# Reshaping a nanobody interface against endoribonuclease YbeY

The target was endoribonuclease YbeY from Campylobacterota.

Target sequence: MIELDNRTSLNVDEAFLNKIASIFTDKEIELIITSKDEIKEINKEHRNIDAPTDVLSFPYVEMPMSPLGSIVISSAHVEELSRELGHTQDDELALLFIHGLLHLLGFDHEVDTGEMREEEARLIKEFDLPKSLIIRTQG

Starting nanobody sequence: QLQLVESGGGLVQAGGSLRLSCTASGSTAQMGWFRQGPGKEREFVASITWLRQRQYYVDSVKGRFTISRDNAKNTLYLQMNSLKSEDTAVYYCAADSAFTRSGDLHWGKGTRVTVSS

All structures and binding outcomes here were predicted by a model, and none was measured in an experiment.

## CDR1 and CDR3 against the target's loops

The first variant was Q30L+F99V, with residues numbered sequentially along each chain. Binder Q30, in CDR1, rested against target Y60 and M63 and hydrogen-bonded to the backbone of target V61, while binder F99, in CDR3, lay against target H46 and R47.

The pair was predicted to be neutral, so the starting design stayed. L30 kept the contacts with target Y60 and M63 without the hydrogen bond, and V99 only grazed target H46. Neither that bond nor the aromatic ring appeared essential.

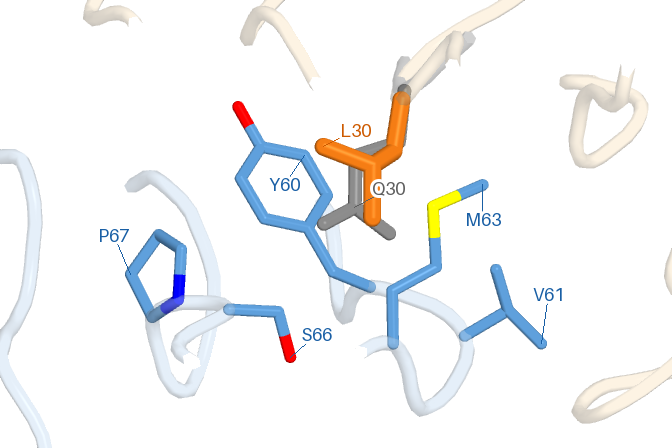
Q30L is shown near target Y60, V61 and M63, with the old side chain in gray, the new one in orange and target residues in blue. These views use one predicted model apiece and draw its polar contacts as dashes; the text goes by what most predictions agree on, which may be fewer bonds.

F99E+R101G changed CDR3 alone, replacing the ring beside target H46 and R47 and an arginine that just brushed target P59 and L104. Computed binding held level, and the variant was set aside. E99 made only faint contact with target H46 and N48, as did G101 with target P59. Tolerance of such a shift in charge suggested that both positions lay at the fringe of the interface.

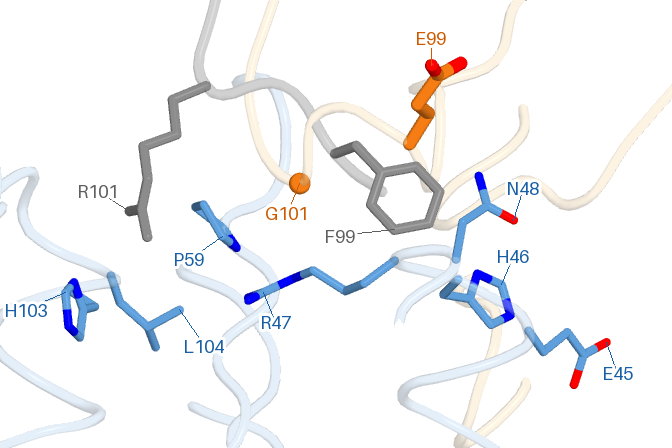
F99E+R101G is shown with target H46, R47, N48, P59 and L104.

F99N+S102Y again replaced the ring next to target H46 and R47, along with a CDR3 serine that scarcely reached target V61. It performed on a par with the starting design in silico and was not kept. N99 had no stable partner, Y102 lay against target G106 and hydrogen-bonded to its backbone, and binder R101 gained a salt bridge to target D108. These gains may have offset a loss, or may simply have been worth little.

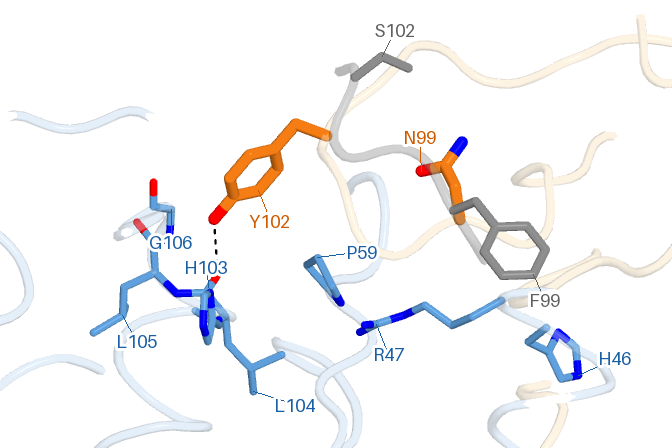
F99N+S102Y is shown with target H46, R47, P59 and G106.

## CDR2 and the acidic strands

R54T altered a CDR2 arginine that leaned on target E3 and E30 and formed salt bridges with target E3 and E28, all in strands. The substitution was predicted to be neutral and was not adopted. T54 offered just a hydrogen bond to target E30. Surface salt bridges often add little because water solvates the separated charges well, which may explain why these were dispensable.

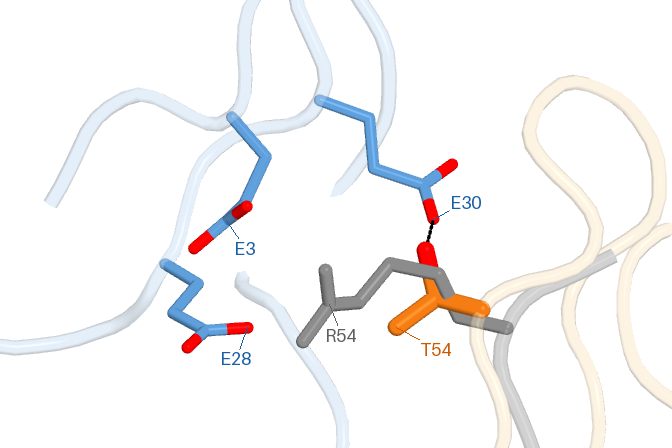
R54T is shown facing target E3, E28 and E30.

Nearby in CDR2, T49K replaced a threonine that hydrogen-bonded to target E30 and nestled against target E30, Y60 and P67. This variant was expected to be a weaker binder and was dropped.

K49 formed salt bridges with target E28 and E30 and still met P67, but no longer Y60. Binder W50 also lost target I42, and binder R52 lost target I32, although the loop picked up other contacts. The new charge pairs probably failed to repay the disturbed nonpolar packing.

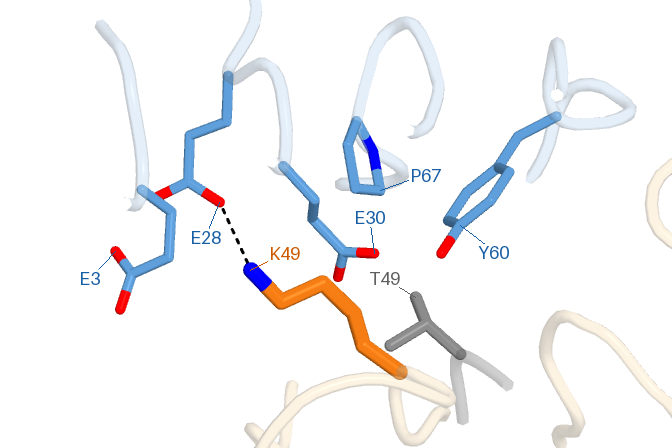
T49K is shown among target E28, E30, Y60 and P67.

L51I moved the branch point of a CDR2 side chain that touched target I32, in a strand, and I42, in a helix. Computed binding was essentially unchanged, and leucine stayed. I51 kept target I32 and traded I42 for F58, so this hydrophobic patch seemed to accept either shape.

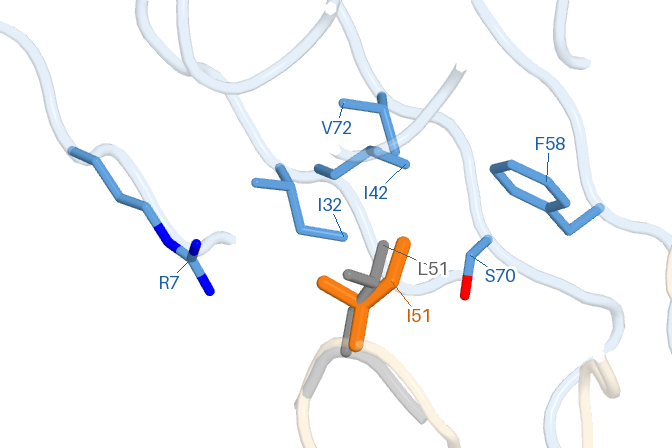
L51I is shown beside target I32, I42 and F58.

## The strand surface and the loop around target Y60

Q30L+R54H changed both the glutamine against target Y60, V61 and M63 and the arginine over target E3, E28 and E30. The combination was predicted to be neutral and was not carried forward. L30 stayed against target Y60 and M63, H54 touched target E3 without a salt bridge, and binder R52 came close to the like charge of target R7. Again, the polar bonds at binder positions 30 and 54 looked optional.

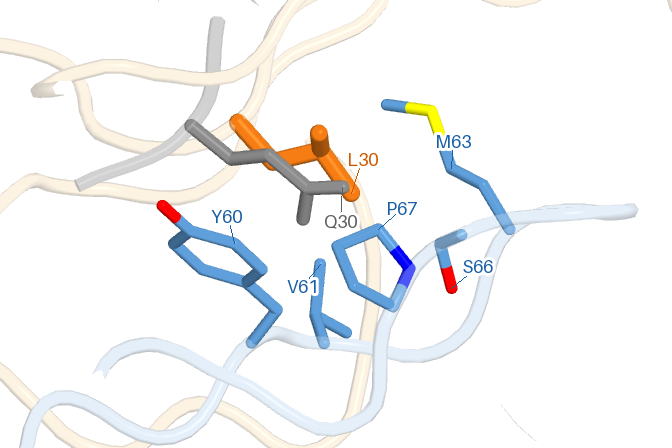
Q30L is shown next to target Y60, V61, M63, S66 and P67.

R52M replaced a CDR2 arginine that stretched across target D5, E30 and I32 and formed a salt bridge with D5. Computed binding went up sharply, and this variant became the best design so far.

M52 covered the same target residues plus E3, without the salt bridge. Elsewhere, binder W50 lost contact with target I42, and binder F99 with target H46. A likely explanation was that flexible, uncharged methionine could cover target I32 and the carbon portions of the acidic side chains without the cost of partly burying a charge. An acidic surface need not favor a basic partner at every position.

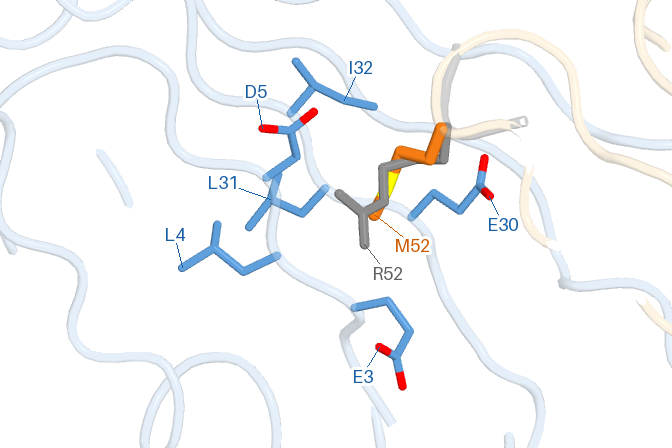
R52M is shown over target E3, D5, E30 and I32.

Q30L was then made alone in the design carrying M52, where Q30 touched target Y60 and hydrogen-bonded to the backbone of target V61. It matched the best design so far in silico, and glutamine was retained. L30 met target Y60, M63 and S66, while binder F34, L51 and F99 gained contacts with target M63, F58 and H46, respectively. Broader packing may have balanced the missing hydrogen bond.

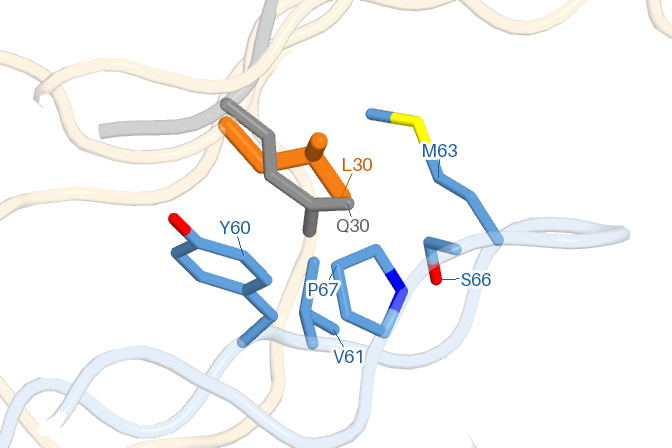
Q30L is shown alongside target Y60, M63 and S66.

## CDR2 between the helix and the strands

W50R exchanged a CDR2 tryptophan that sat against target H46 and F58. The substitution was predicted to be neutral and was not kept. R50 formed a salt bridge with E45 in the target's helix, and both touched and hydrogen-bonded to target H46. Binder L51 picked up target F58, while binder F99 shifted from F58 to H46. Polar interactions apparently stood in for aromatic ones.

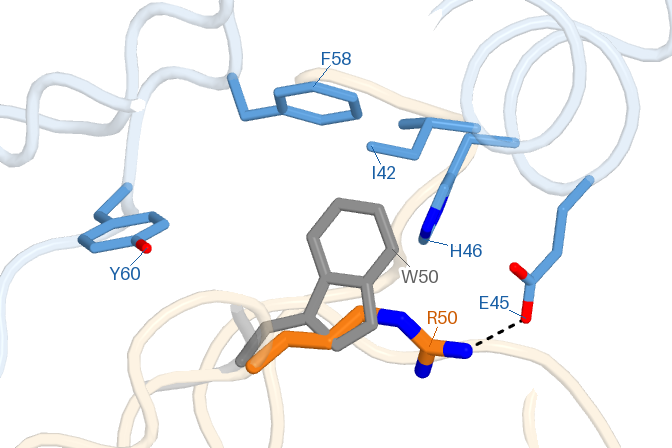
W50R is shown with target E45, H46 and F58.

R54N revisited the arginine that paired with target E3 and E28 and lay against E30. Computed binding stayed about the same, so R54 remained. Like threonine before it, N54 hydrogen-bonded to target E30, and binder F99 regained target H46. A small polar residue seemed to serve as well here as a long charged one.

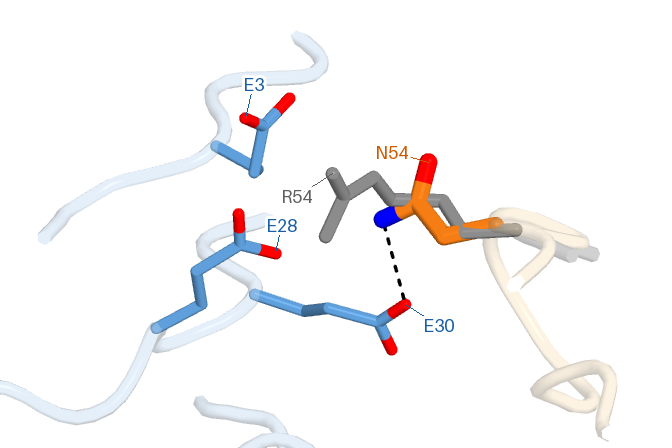
R54N is shown opposite target E3, E28 and E30.

M52G removed the side chain spanning target E3, D5, E30 and I32. The variant underperformed by a wide margin in silico and was discarded.

G52 made no lasting contact, and binder R54 slipped off target E30. New contacts elsewhere, including a hydrogen bond from binder S27 to target E45, did not compensate. This suggested that methionine contributed through its own packing, beyond merely removing arginine's charge. Glycine may also have loosened the loop.

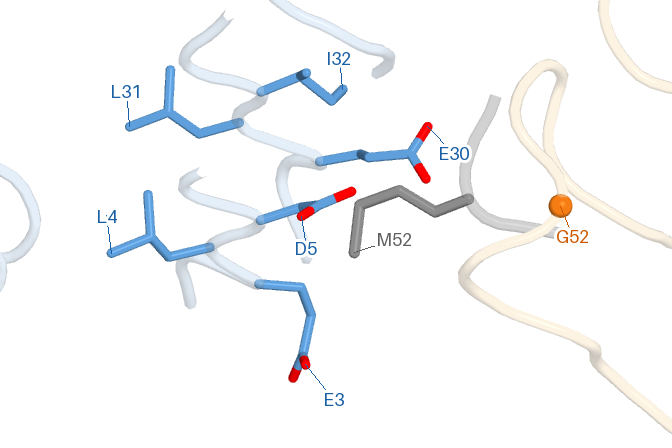
M52G is shown with target E3, D5, E30 and I32.

M52K+L105K put lysines in place of that same methionine on the target's strands and a CDR3 leucine that touched target V61 and M63. The pair was predicted to be strongly deleterious and was rejected. The model could not place the nanobody reliably, leaving no contacts to interpret. Both substitutions brought charge to sites of nonpolar packing, and either or both could have been responsible.

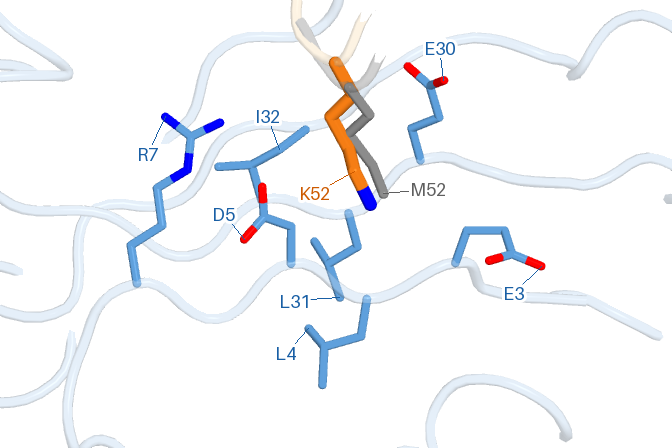
M52K is shown near target E3, D5, R7, E30 and I32.

## The target's Y60 to P67 loop and its neighbors

T49Y+F99V replaced the threonine that hydrogen-bonded to target E30 and touched Y60 and P67, together with the phenylalanine that now rested on target F58. This variant outperformed the best design so far in silico and took its place, so both substitutions joined R52M.

Y49 lay along target Y60, S66 and P67, while V99 had no consistent contact. Binder Q30, F34 and L51 gained packing against target V61, M63 and F58, respectively, although binder D96 lost its hydrogen bond to the V61 backbone. Aromatic rings often fit well against proline and other aromatics, but this variant alone could not separate the effects of the two substitutions.

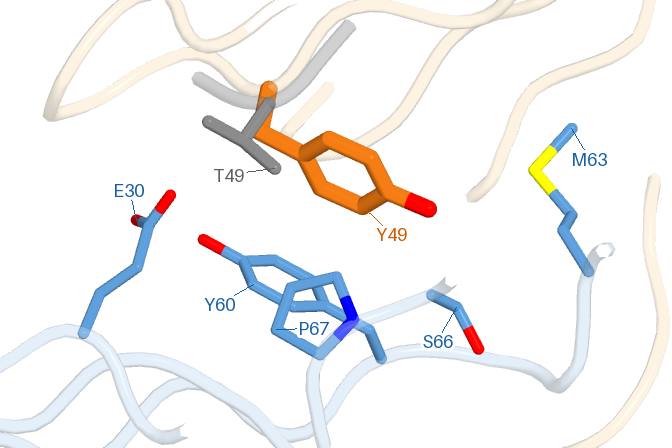
T49Y is shown beside target E30, Y60, S66 and P67.

D104W enlarged a CDR3 residue that only skimmed target V61. Computed binding went down, and aspartate stayed. W104 made no more than the same glancing contact, while binder Q30 and F34 both lost target M63. The bulky ring probably unsettled neighboring packing without finding a surface of its own.

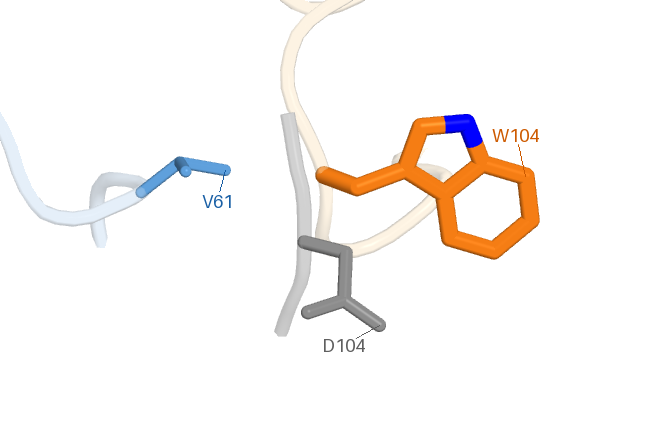
D104W is shown next to target V61.

Q30Y changed the CDR1 glutamine that by then touched target Y60, V61 and M63 and hydrogen-bonded to the V61 backbone. The variant was expected to be a much weaker binder and was dropped.

Y30 retained only target M63, and binder D96 lost contact with target V61. Leucine had given up the same hydrogen bond without penalty in earlier designs, so the likelier problem was a ring too large or rigid for the site.

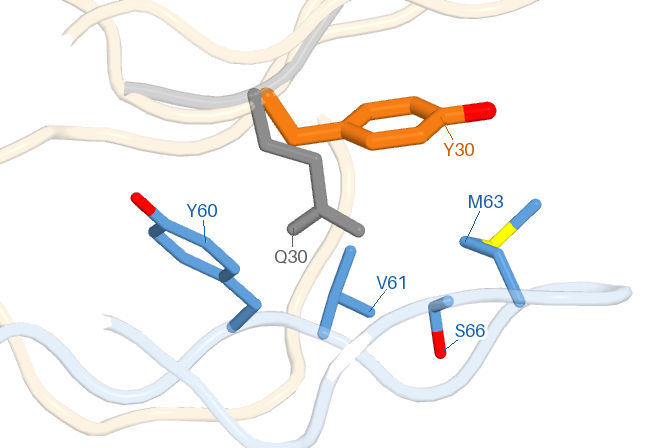
Q30Y is shown among target Y60, V61, M63 and S66.

Y49T returned the tyrosine lying along target Y60, S66 and P67 to threonine, leaving M52 and V99 in place. The reversion was predicted to be deleterious, so tyrosine was kept.

T49 recovered its hydrogen bond to target E30, as did binder D96 to the backbone of target V61. However, binder W50 lost its packing and hydrogen bond with target Y60, and binder Q30 lost packing against target V61. This variant isolated a predicted benefit of Y49, which probably came from filling space beside the target loop and helping its neighbors settle there.

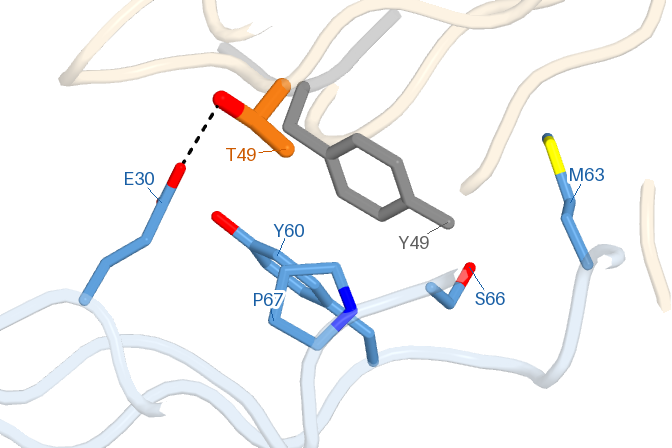
Y49T is shown with target E30, Y60, S66 and P67.

M52D+A98T replaced the methionine over target E3, D5, E30 and I32 and a CDR3 alanine in light contact with target H46. Computed binding fell steeply, and the variant was not retained. No dependable arrangement of the complex emerged, so contacts could not explain the result. Repulsion between D52 and the target's acidic strands was plausible, but a contribution from A98T could not be excluded.

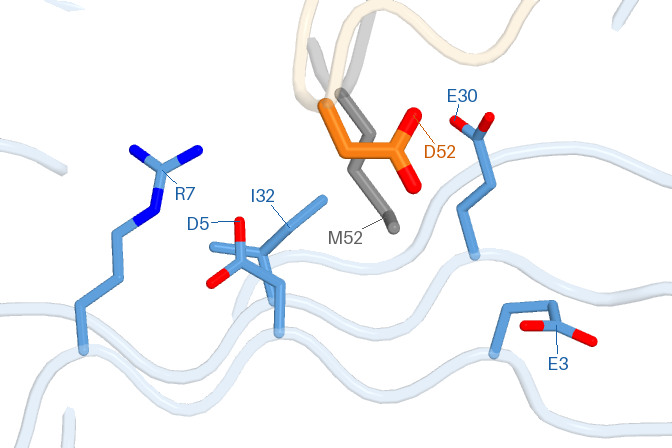
M52D is shown facing target E3, D5, R7, E30 and I32.

## The interface as a whole

The best design overall carried T49Y+R52M+F99V. It was expected to be a much stronger binder than the starting nanobody, and its interface was modelled with confidence.

Final nanobody sequence: QLQLVESGGGLVQAGGSLRLSCTASGSTAQMGWFRQGPGKEREFVASIYWLMQRQYYVDSVKGRFTISRDNAKNTLYLQMNSLKSEDTAVYYCAADSAVTRSGDLHWGKGTRVTVSS

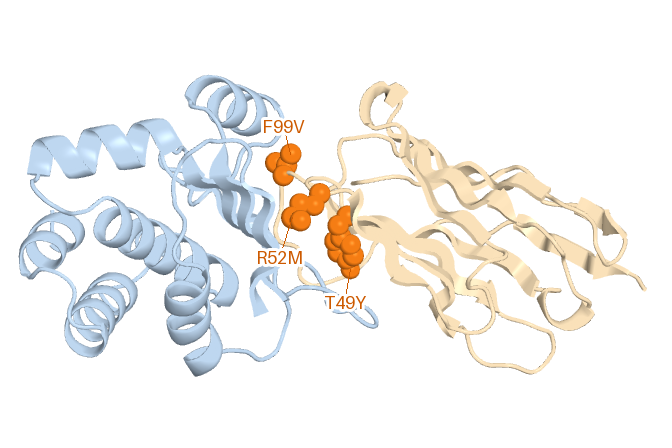
The final complex is shown with the target in pale blue, the binder in pale orange and the side chains that differ from the start as orange spheres.

The predictions favored a binder anchored by close packing in CDR2. Position 52 did best with long, uncharged methionine across target E3, D5, E30 and I32, and position 49 with tyrosine against target Y60, S66 and P67. Between them, binder W50 and L51 covered target I32, I42, F58 and Y60, although earlier designs had tolerated arginine at 50 and isoleucine at 51.

Along the target loop, the predictions favored a medium-sized residue such as glutamine or leucine at binder position 30. Binder F34, F44, Y56, D96 and L105 also lined that loop, but none was tested alone. Binder position 54 accepted several polar side chains, and position 99 showed no clear preference.

The changes to avoid, according to the predictions, were glycine or the original arginine at binder position 52, lysine or a return to threonine at 49, and large aromatics at 30 or 104. Lysine and aspartate at 52 were also suspect, though each came with a second substitution. Despite the target's acidic strands, well-fitted uncharged side chains did more for computed binding than added salt bridges.